# Substitutions in a nanobody against a bacterial carrier domain-containing protein

Target, a carrier domain-containing protein from bacteria (possibly a single domain of it): MTDKLEIVPERDVKEVLRRYITENFLSRAGLKGLDDTDSLMEKGIIDSTGVLELLGFIEEEFTIRVEDGEVIPDNLDSLQKLTTFIQRKLAHAGQ

Starting nanobody, numbered sequentially rather than by an antibody scheme: QVQLVESGGGLVQPGRSLRLSCAASGYSLSGSGMAWYRQAPGKQRELVASINVIGITNYADSVKGRFTISRDNGKNTVYLQMNSLKPEDTAVYYCNVRYHDYWGQGTQVTVSS

Here is the predicted structure of the unmutated complex.
Amino acid sequence: MTDKLEIVPERDVKEVLRRYITENFLSRAGLKGLDDTDSLMEKGIIDSTGVLELLGFIEEEFTIRVEDGEVIPDNLDSLQKLTTFIQRKLAHAGQ
Amino acid sequence: QVQLVESGGGLVQPGRSLRLSCAASGYSLSGSGMAWYRQAPGKQRELVASINVIGITNYADSVKGRFTISRDNGKNTVYLQMNSLKPEDTAVYYCNVRYHDYWGQGTQVTVSS
């Protein structure tokens, strides 16, 4: 740990994720838009390999650790769920 | 439309300092990590420094201790402070939005006697 923790507003976390998912997954899936509550798996936006890519991205860019037990649809399967999950992890990292 | 514009390059003597700037428009810097890359003639582009979304920095070994990446979200600008410049630092320097294909056009840094 090298710097003081900065709290990233929910709005900013969601937009970081939206840009990443749009550029790296929606384009490959041939889709044009992403609603906050869309299921990423059911809509074919992210498959199981894509989940691993996404986890690497969020761990690196937010400097958080995602535990094996946290790799579940309730945390990861939509833009809104991801946003909420990351905000919780960031809040704990600041403690 | 995302646009990145680098500035601050130039010709300097060894041991001197330069500060590069990368101003972003159409894109909020607080929303992604940023990186500086450089490419010398005849070489592949290499990562020099990066700063992630929450401010954690990383550096190439060849510049560690001499270069500092920083970000001013209020000015939507990322910087590279380059101290103790060496001829080996001669290159075109590019800023990049991490995990995205957004690049500036580059700014030339030449370190020569």

Every structure and binding outcome here was computed, and none was measured.

## N52→S

In the N52→S variant, predicted recognition of the target was poorer than in the starting design. N52, in the binder's CDR2, had hydrogen-bonded to target T63 and the backbone of E60 while resting against E61. Serine is shorter and probably could not span those partners, although the candidate had no reliable pose to confirm this. N52 was kept.

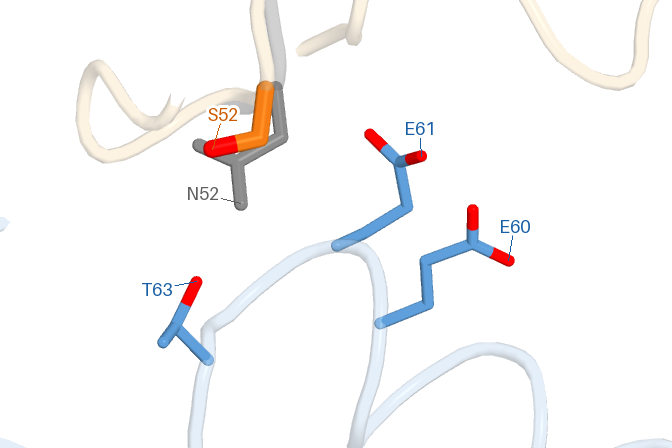
N52→S laid onto the earlier design's pose, with the old side chain gray, the new one orange and target E60, E61 and T63 blue. Throughout, dashed lines are the polar contacts of just the one model drawn; the discussion ignores those that don't recur across predictions.

## Y99→F

The Y99→F candidate's predicted binding was stronger than that of the best design so far. Either ring at this CDR3 position lay against target Y20, F57, E60 and E61, with a backbone hydrogen bond to N24. Binder R98 also gained packing against target E61. Removing the hydroxyl may have spared a polar group the cost of partial burial. F99 was carried forward.

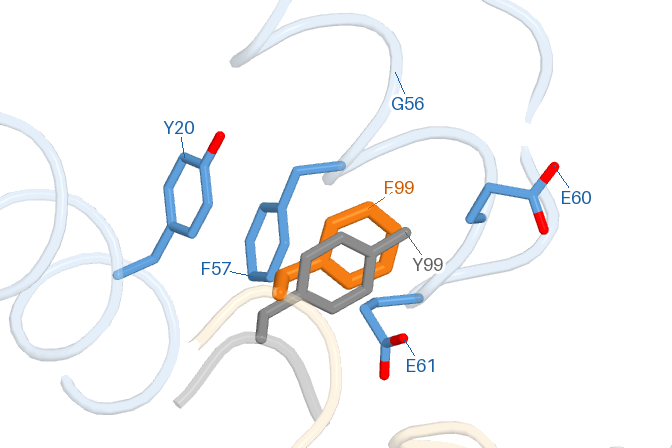
Y99→F with target Y20, F57, E60 and E61.

## N52→G/G55→K/R98→F

The N52→G/G55→K/R98→F candidate was predicted to be strongly affinity-reducing, and it could not be placed with confidence. It removed the N52 amide that had bonded to target E60, E61 and T63, along with the CDR3 arginine that had formed salt bridges with E60 and E61. It also put a long side chain at G55 in CDR2, which had grazed target E6. Lost polar contacts were a plausible cause, but no single substitution could be blamed. All were dropped.

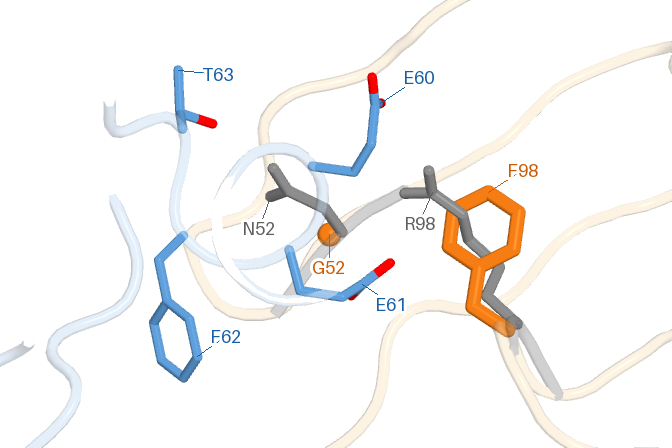
N52→G and R98→F laid onto the earlier design's pose, with target E60, E61, F62 and T63.

## N58→K

Taken alone, N58→K was predicted to give tighter binding than the best design so far. N58 in CDR2 had made no lasting contact, whereas lysine formed a salt bridge with target E60. Its reach and positive charge apparently suited this acidic patch. K58 was kept alongside F99.

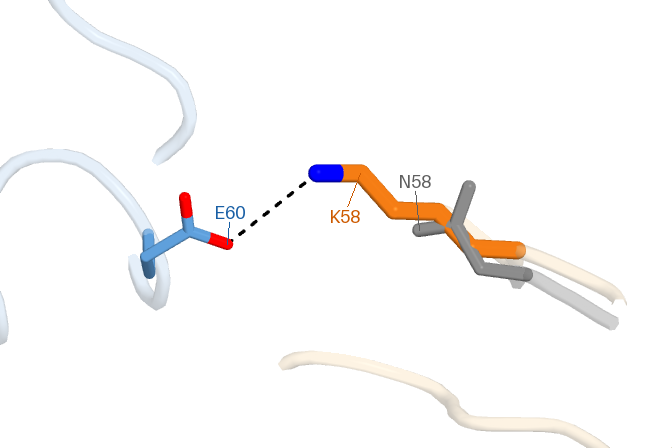
N58→K with target E60.

## V53→Y

With V53→Y in place, predicted binding was far weaker than for the best design so far. V53 in CDR2 had nestled against target V16, E61 and F62, with its backbone hydrogen-bonded to E61. No dependable pose emerged for tyrosine, whose ring was probably too large for a site where the main chains came so close. Valine stayed.

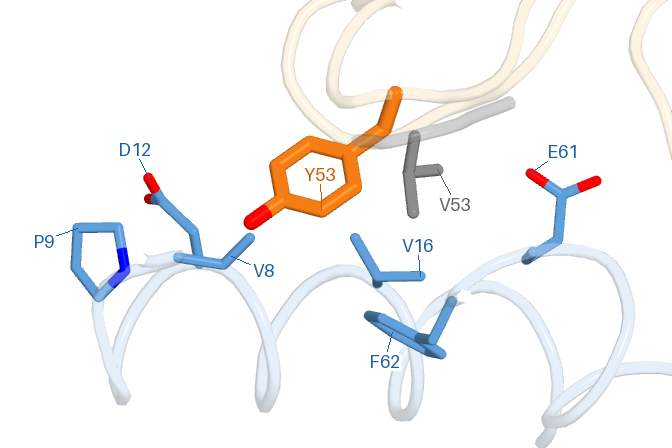
V53→Y laid onto the earlier design's pose, with target V16, E61 and F62.

## I54→L

The I54→L substitution worsened predicted binding. Isoleucine at this CDR2 position had packed against target V8 and F62, but leucine kept only F62. The main-chain hydrogen bond between binder V53 and target E61 also disappeared. Since these side chains are isomers, the change in branching may have shifted how the loop sat. The candidate was set aside.

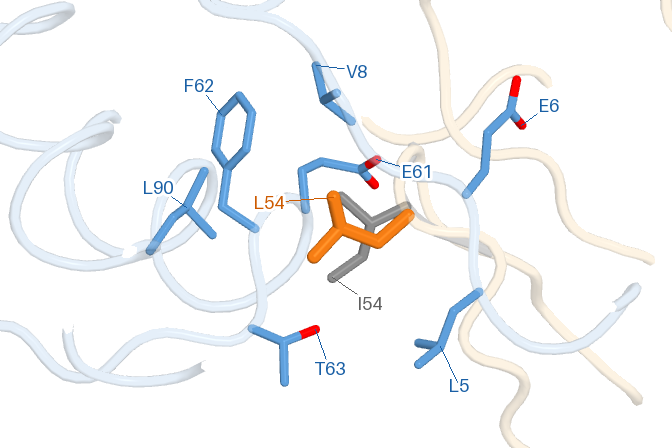
I54→L with target V8, E61 and F62.

## S32→G

In the S32→G variant, modelled recognition was poorer than in the best design so far. S32 in CDR1 had hydrogen-bonded to target R19, whereas glycine only brushed V16. The backbone of binder S28 lost its bond to R19 too.

Elsewhere, binder V53 gained packing against target V8, and target E6 gained a main-chain hydrogen bond with binder I54 and a salt bridge with binder R71. These gains apparently did not offset a looser CDR1, and S32 was retained.

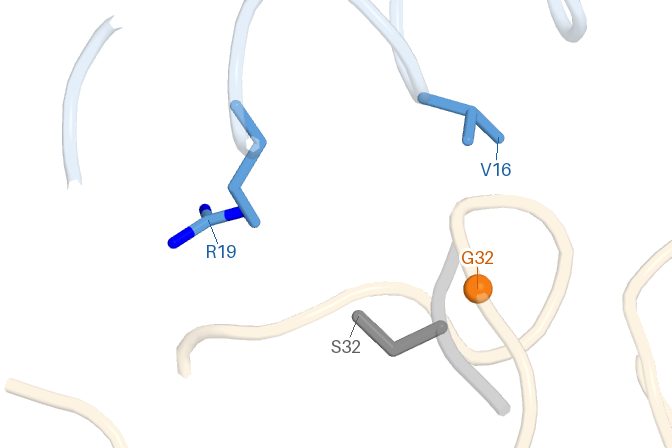
S32→G with target V16 and R19.

## L29→I/G31→Y/I54→L

For L29→I/G31→Y/I54→L, computed binding was stronger than that of the best design so far. In CDR1, position 29 made no persistent contact before or after. G31 had only skimmed target V16 and R19, while Y31 lay against E15, V16 and R19. In CDR2, L54 this time held both target V8 and F62. Binder S28 and S32 lost their hydrogen bonds to target R19, and binder V53 lost its main-chain pairing with target E61.

The new ring covering the target helix offered a plausible explanation, especially as I54→L alone had been unfavorable, but neither CDR1 substitution was tested separately. All three were carried forward.

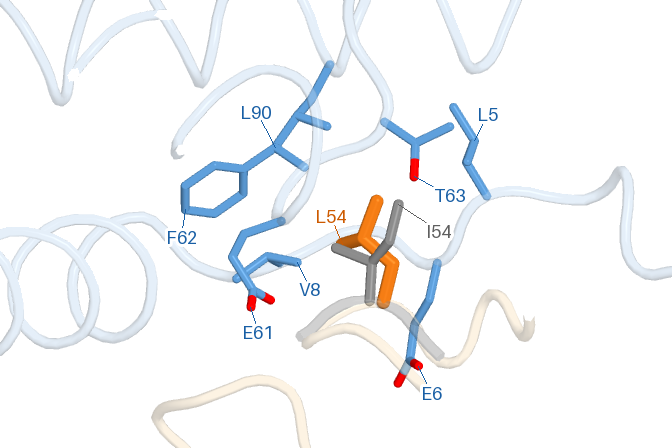
I54→L with target V8, E61, F62 and T63.

## S30→K

The prediction classed S30→K as affinity-neutral. S30 in CDR1 had no stable partner, and lysine made only glancing contact with target D12. Opposite charges meeting so loosely may add little, because water competes for both. S30 stayed.

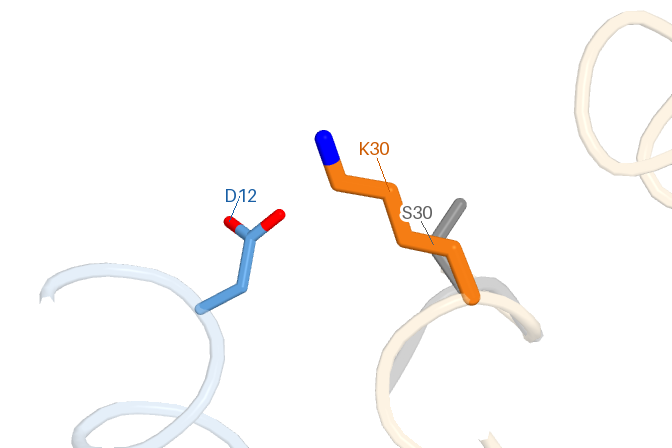
S30→K with target D12.

## I56→V

On its own, the I56→V candidate was expected to bind about as tightly as the best design so far. I56 in CDR2 had lightly touched target K4 and T63, and valine grazed only T63. The extra methyl group seemed to contribute little. The substitution was not adopted.

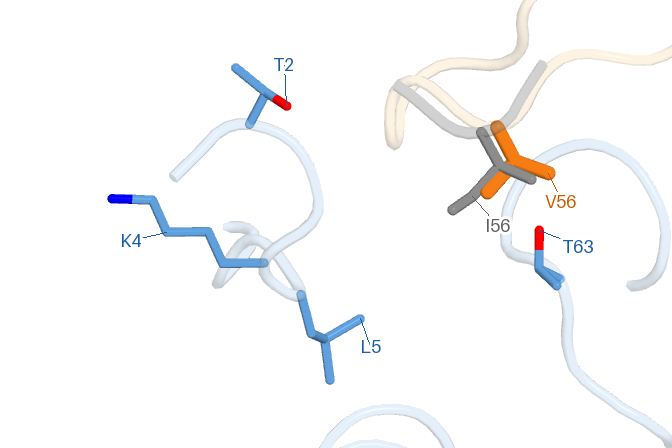
I56→V with target K4 and T63.

## S28→T/S30→K/H100→T

With S28→T/S30→K/H100→T in place, predicted binding was about the same as for the best design so far. In CDR1, where neither serine had a steady partner, T28 brushed target R19 and K30 formed a salt bridge with D12. In CDR3, H100 had packed against target R19 and E23, but threonine scarcely reached E23. Binder L54 also lost its packing against target V8. Gains and losses may have cancelled, or each may have been small. None of the substitutions was kept.

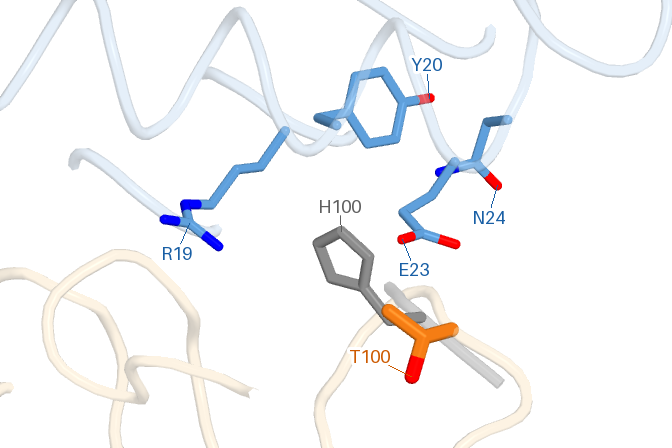
H100→T with target R19, Y20, E23 and N24.

## S28→T/M34→L/I56→V

The combination S28→T/M34→L/I56→V left modelled binding essentially unchanged. CDR1 positions 28 and 34 made no lasting target contact in either form, and V56 again kept a faint touch on target T63 while losing K4. These conservative changes probably lay too far from the main contacts to matter, and they were not retained.

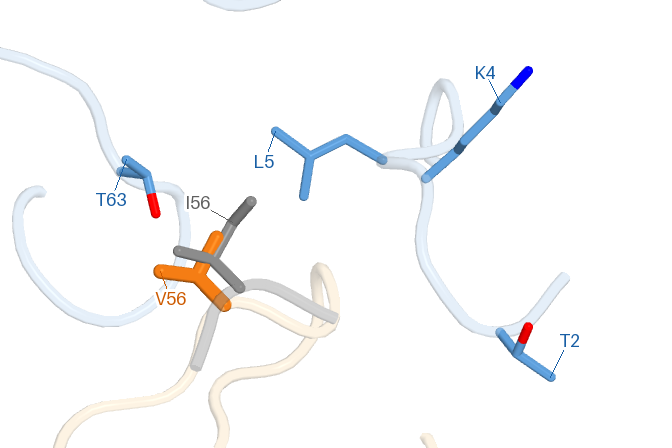
I56→V with target T2, K4, L5 and T63.

## H100→T

In the H100→T variant, predicted recognition of the target was intact. Histidine's packing against target R19 and E23 gave way to a slight contact with E23, and binder Y27 no longer rested on R19. That packing therefore appeared dispensable. With no gain from the change, H100 remained.

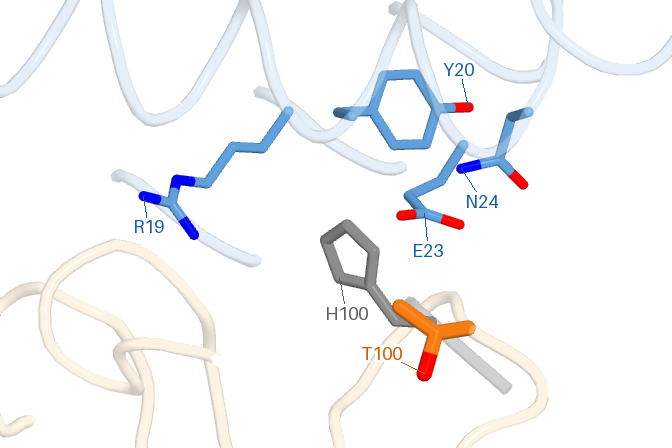
H100→T with target R19 and E23.

## F99→I

The F99→I candidate's predicted binding was far weaker than that of the best design so far. F99 had fitted against target Y20, F57, E60 and E61, with its backbone bonded to N24, whereas isoleucine yielded no trustworthy pose. A shorter, branched side chain probably could not replace a flat ring beside the target's aromatic residues. F99 was kept.

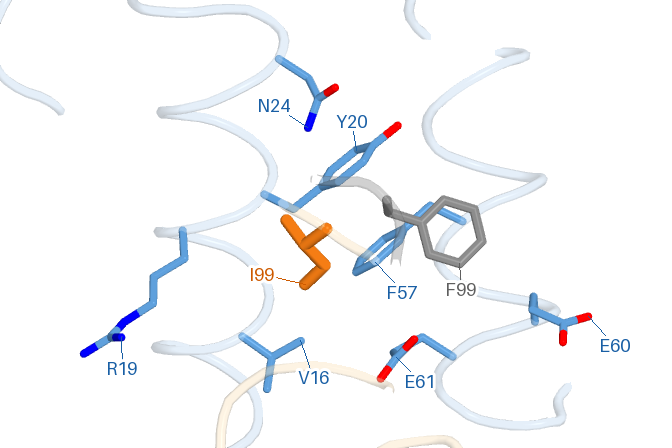
F99→I laid onto the earlier design's pose, with target Y20, N24, F57, E60 and E61.

## F99→M

F99→M was computed to be strongly affinity-reducing. This candidate also lacked a reliable pose, so what became of the contacts around target Y20 and F57 was unknown. Methionine is hydrophobic, unbranched and flexible, so its failure suggested that the site favored an aromatic ring rather than hydrophobicity alone. Phenylalanine again stayed.

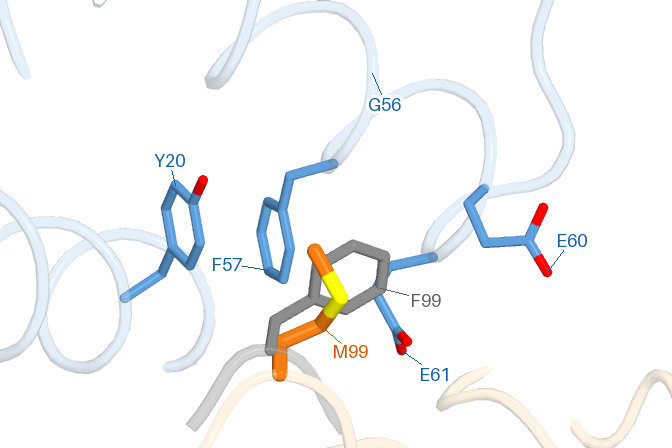
F99→M with target Y20, F57, E60 and E61.

## I56→V/H100→T/D101→G

Taken together, I56→V/H100→T/D101→G was expected to bind about as tightly as the best design so far. V56 kept only the light contact with target T63, and T100 packed against E23 but lacked histidine's contact with R19. Position 101 in CDR3 had no steady partner as either aspartate or glycine. These positions seemed to tolerate smaller residues, but the candidate was not adopted.

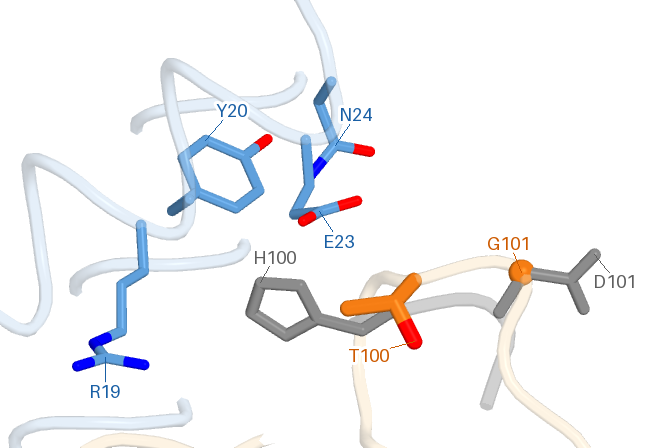
H100→T and D101→G with target R19, Y20, E23 and N24.

## The resulting design

The overall best design carried L29→I/G31→Y/I54→L/N58→K/Y99→F. Its predicted binding was far better than that of the starting nanobody, and its interface was modelled with moderate confidence.

Final sequence: QVQLVESGGGLVQPGRSLRLSCAASGYSISYSGMAWYRQAPGKQRELVASINVLGITKYADSVKGRFTISRDNGKNTVYLQMNSLKPEDTAVYYCNVRFHDYWGQGTQVTVSS

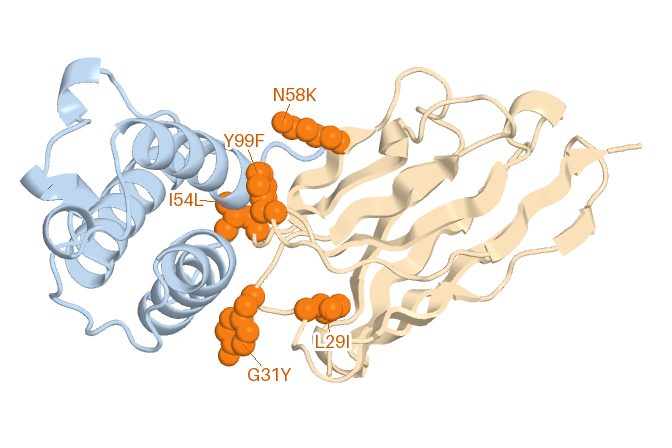
The whole final complex, with the target pale blue, the binder pale orange and the side chains that differ from the start as orange spheres.

## What this target wanted from a binder

The predictions favored an aromatic ring at binder position 99, against target Y20 and F57, with phenylalanine ahead of tyrosine. Around target E60, E61 and T63, they favored the hydrogen-bonding amide of binder N52 and a positive charge at 58. Binder R98 also paired with E60, although it was never changed alone.

On the hydrophobic patch of target V8, V16 and F62, the preferred design had a compact valine at 53 and a branched aliphatic residue at 54, where leucine's fit depended on the accompanying substitutions. It also placed binder Y31 across target E15, V16 and R19, a likely benefit that was never isolated.

The substitutions tried at binder positions 28, 30, 34, 56, 100 and 101 made little predicted difference. The predictions argued against shortening N52 or replacing S32 with glycine and, more strongly, against a bulky ring at 53, a nonaromatic residue at 99 or the combination N52→G/G55→K/R98→F.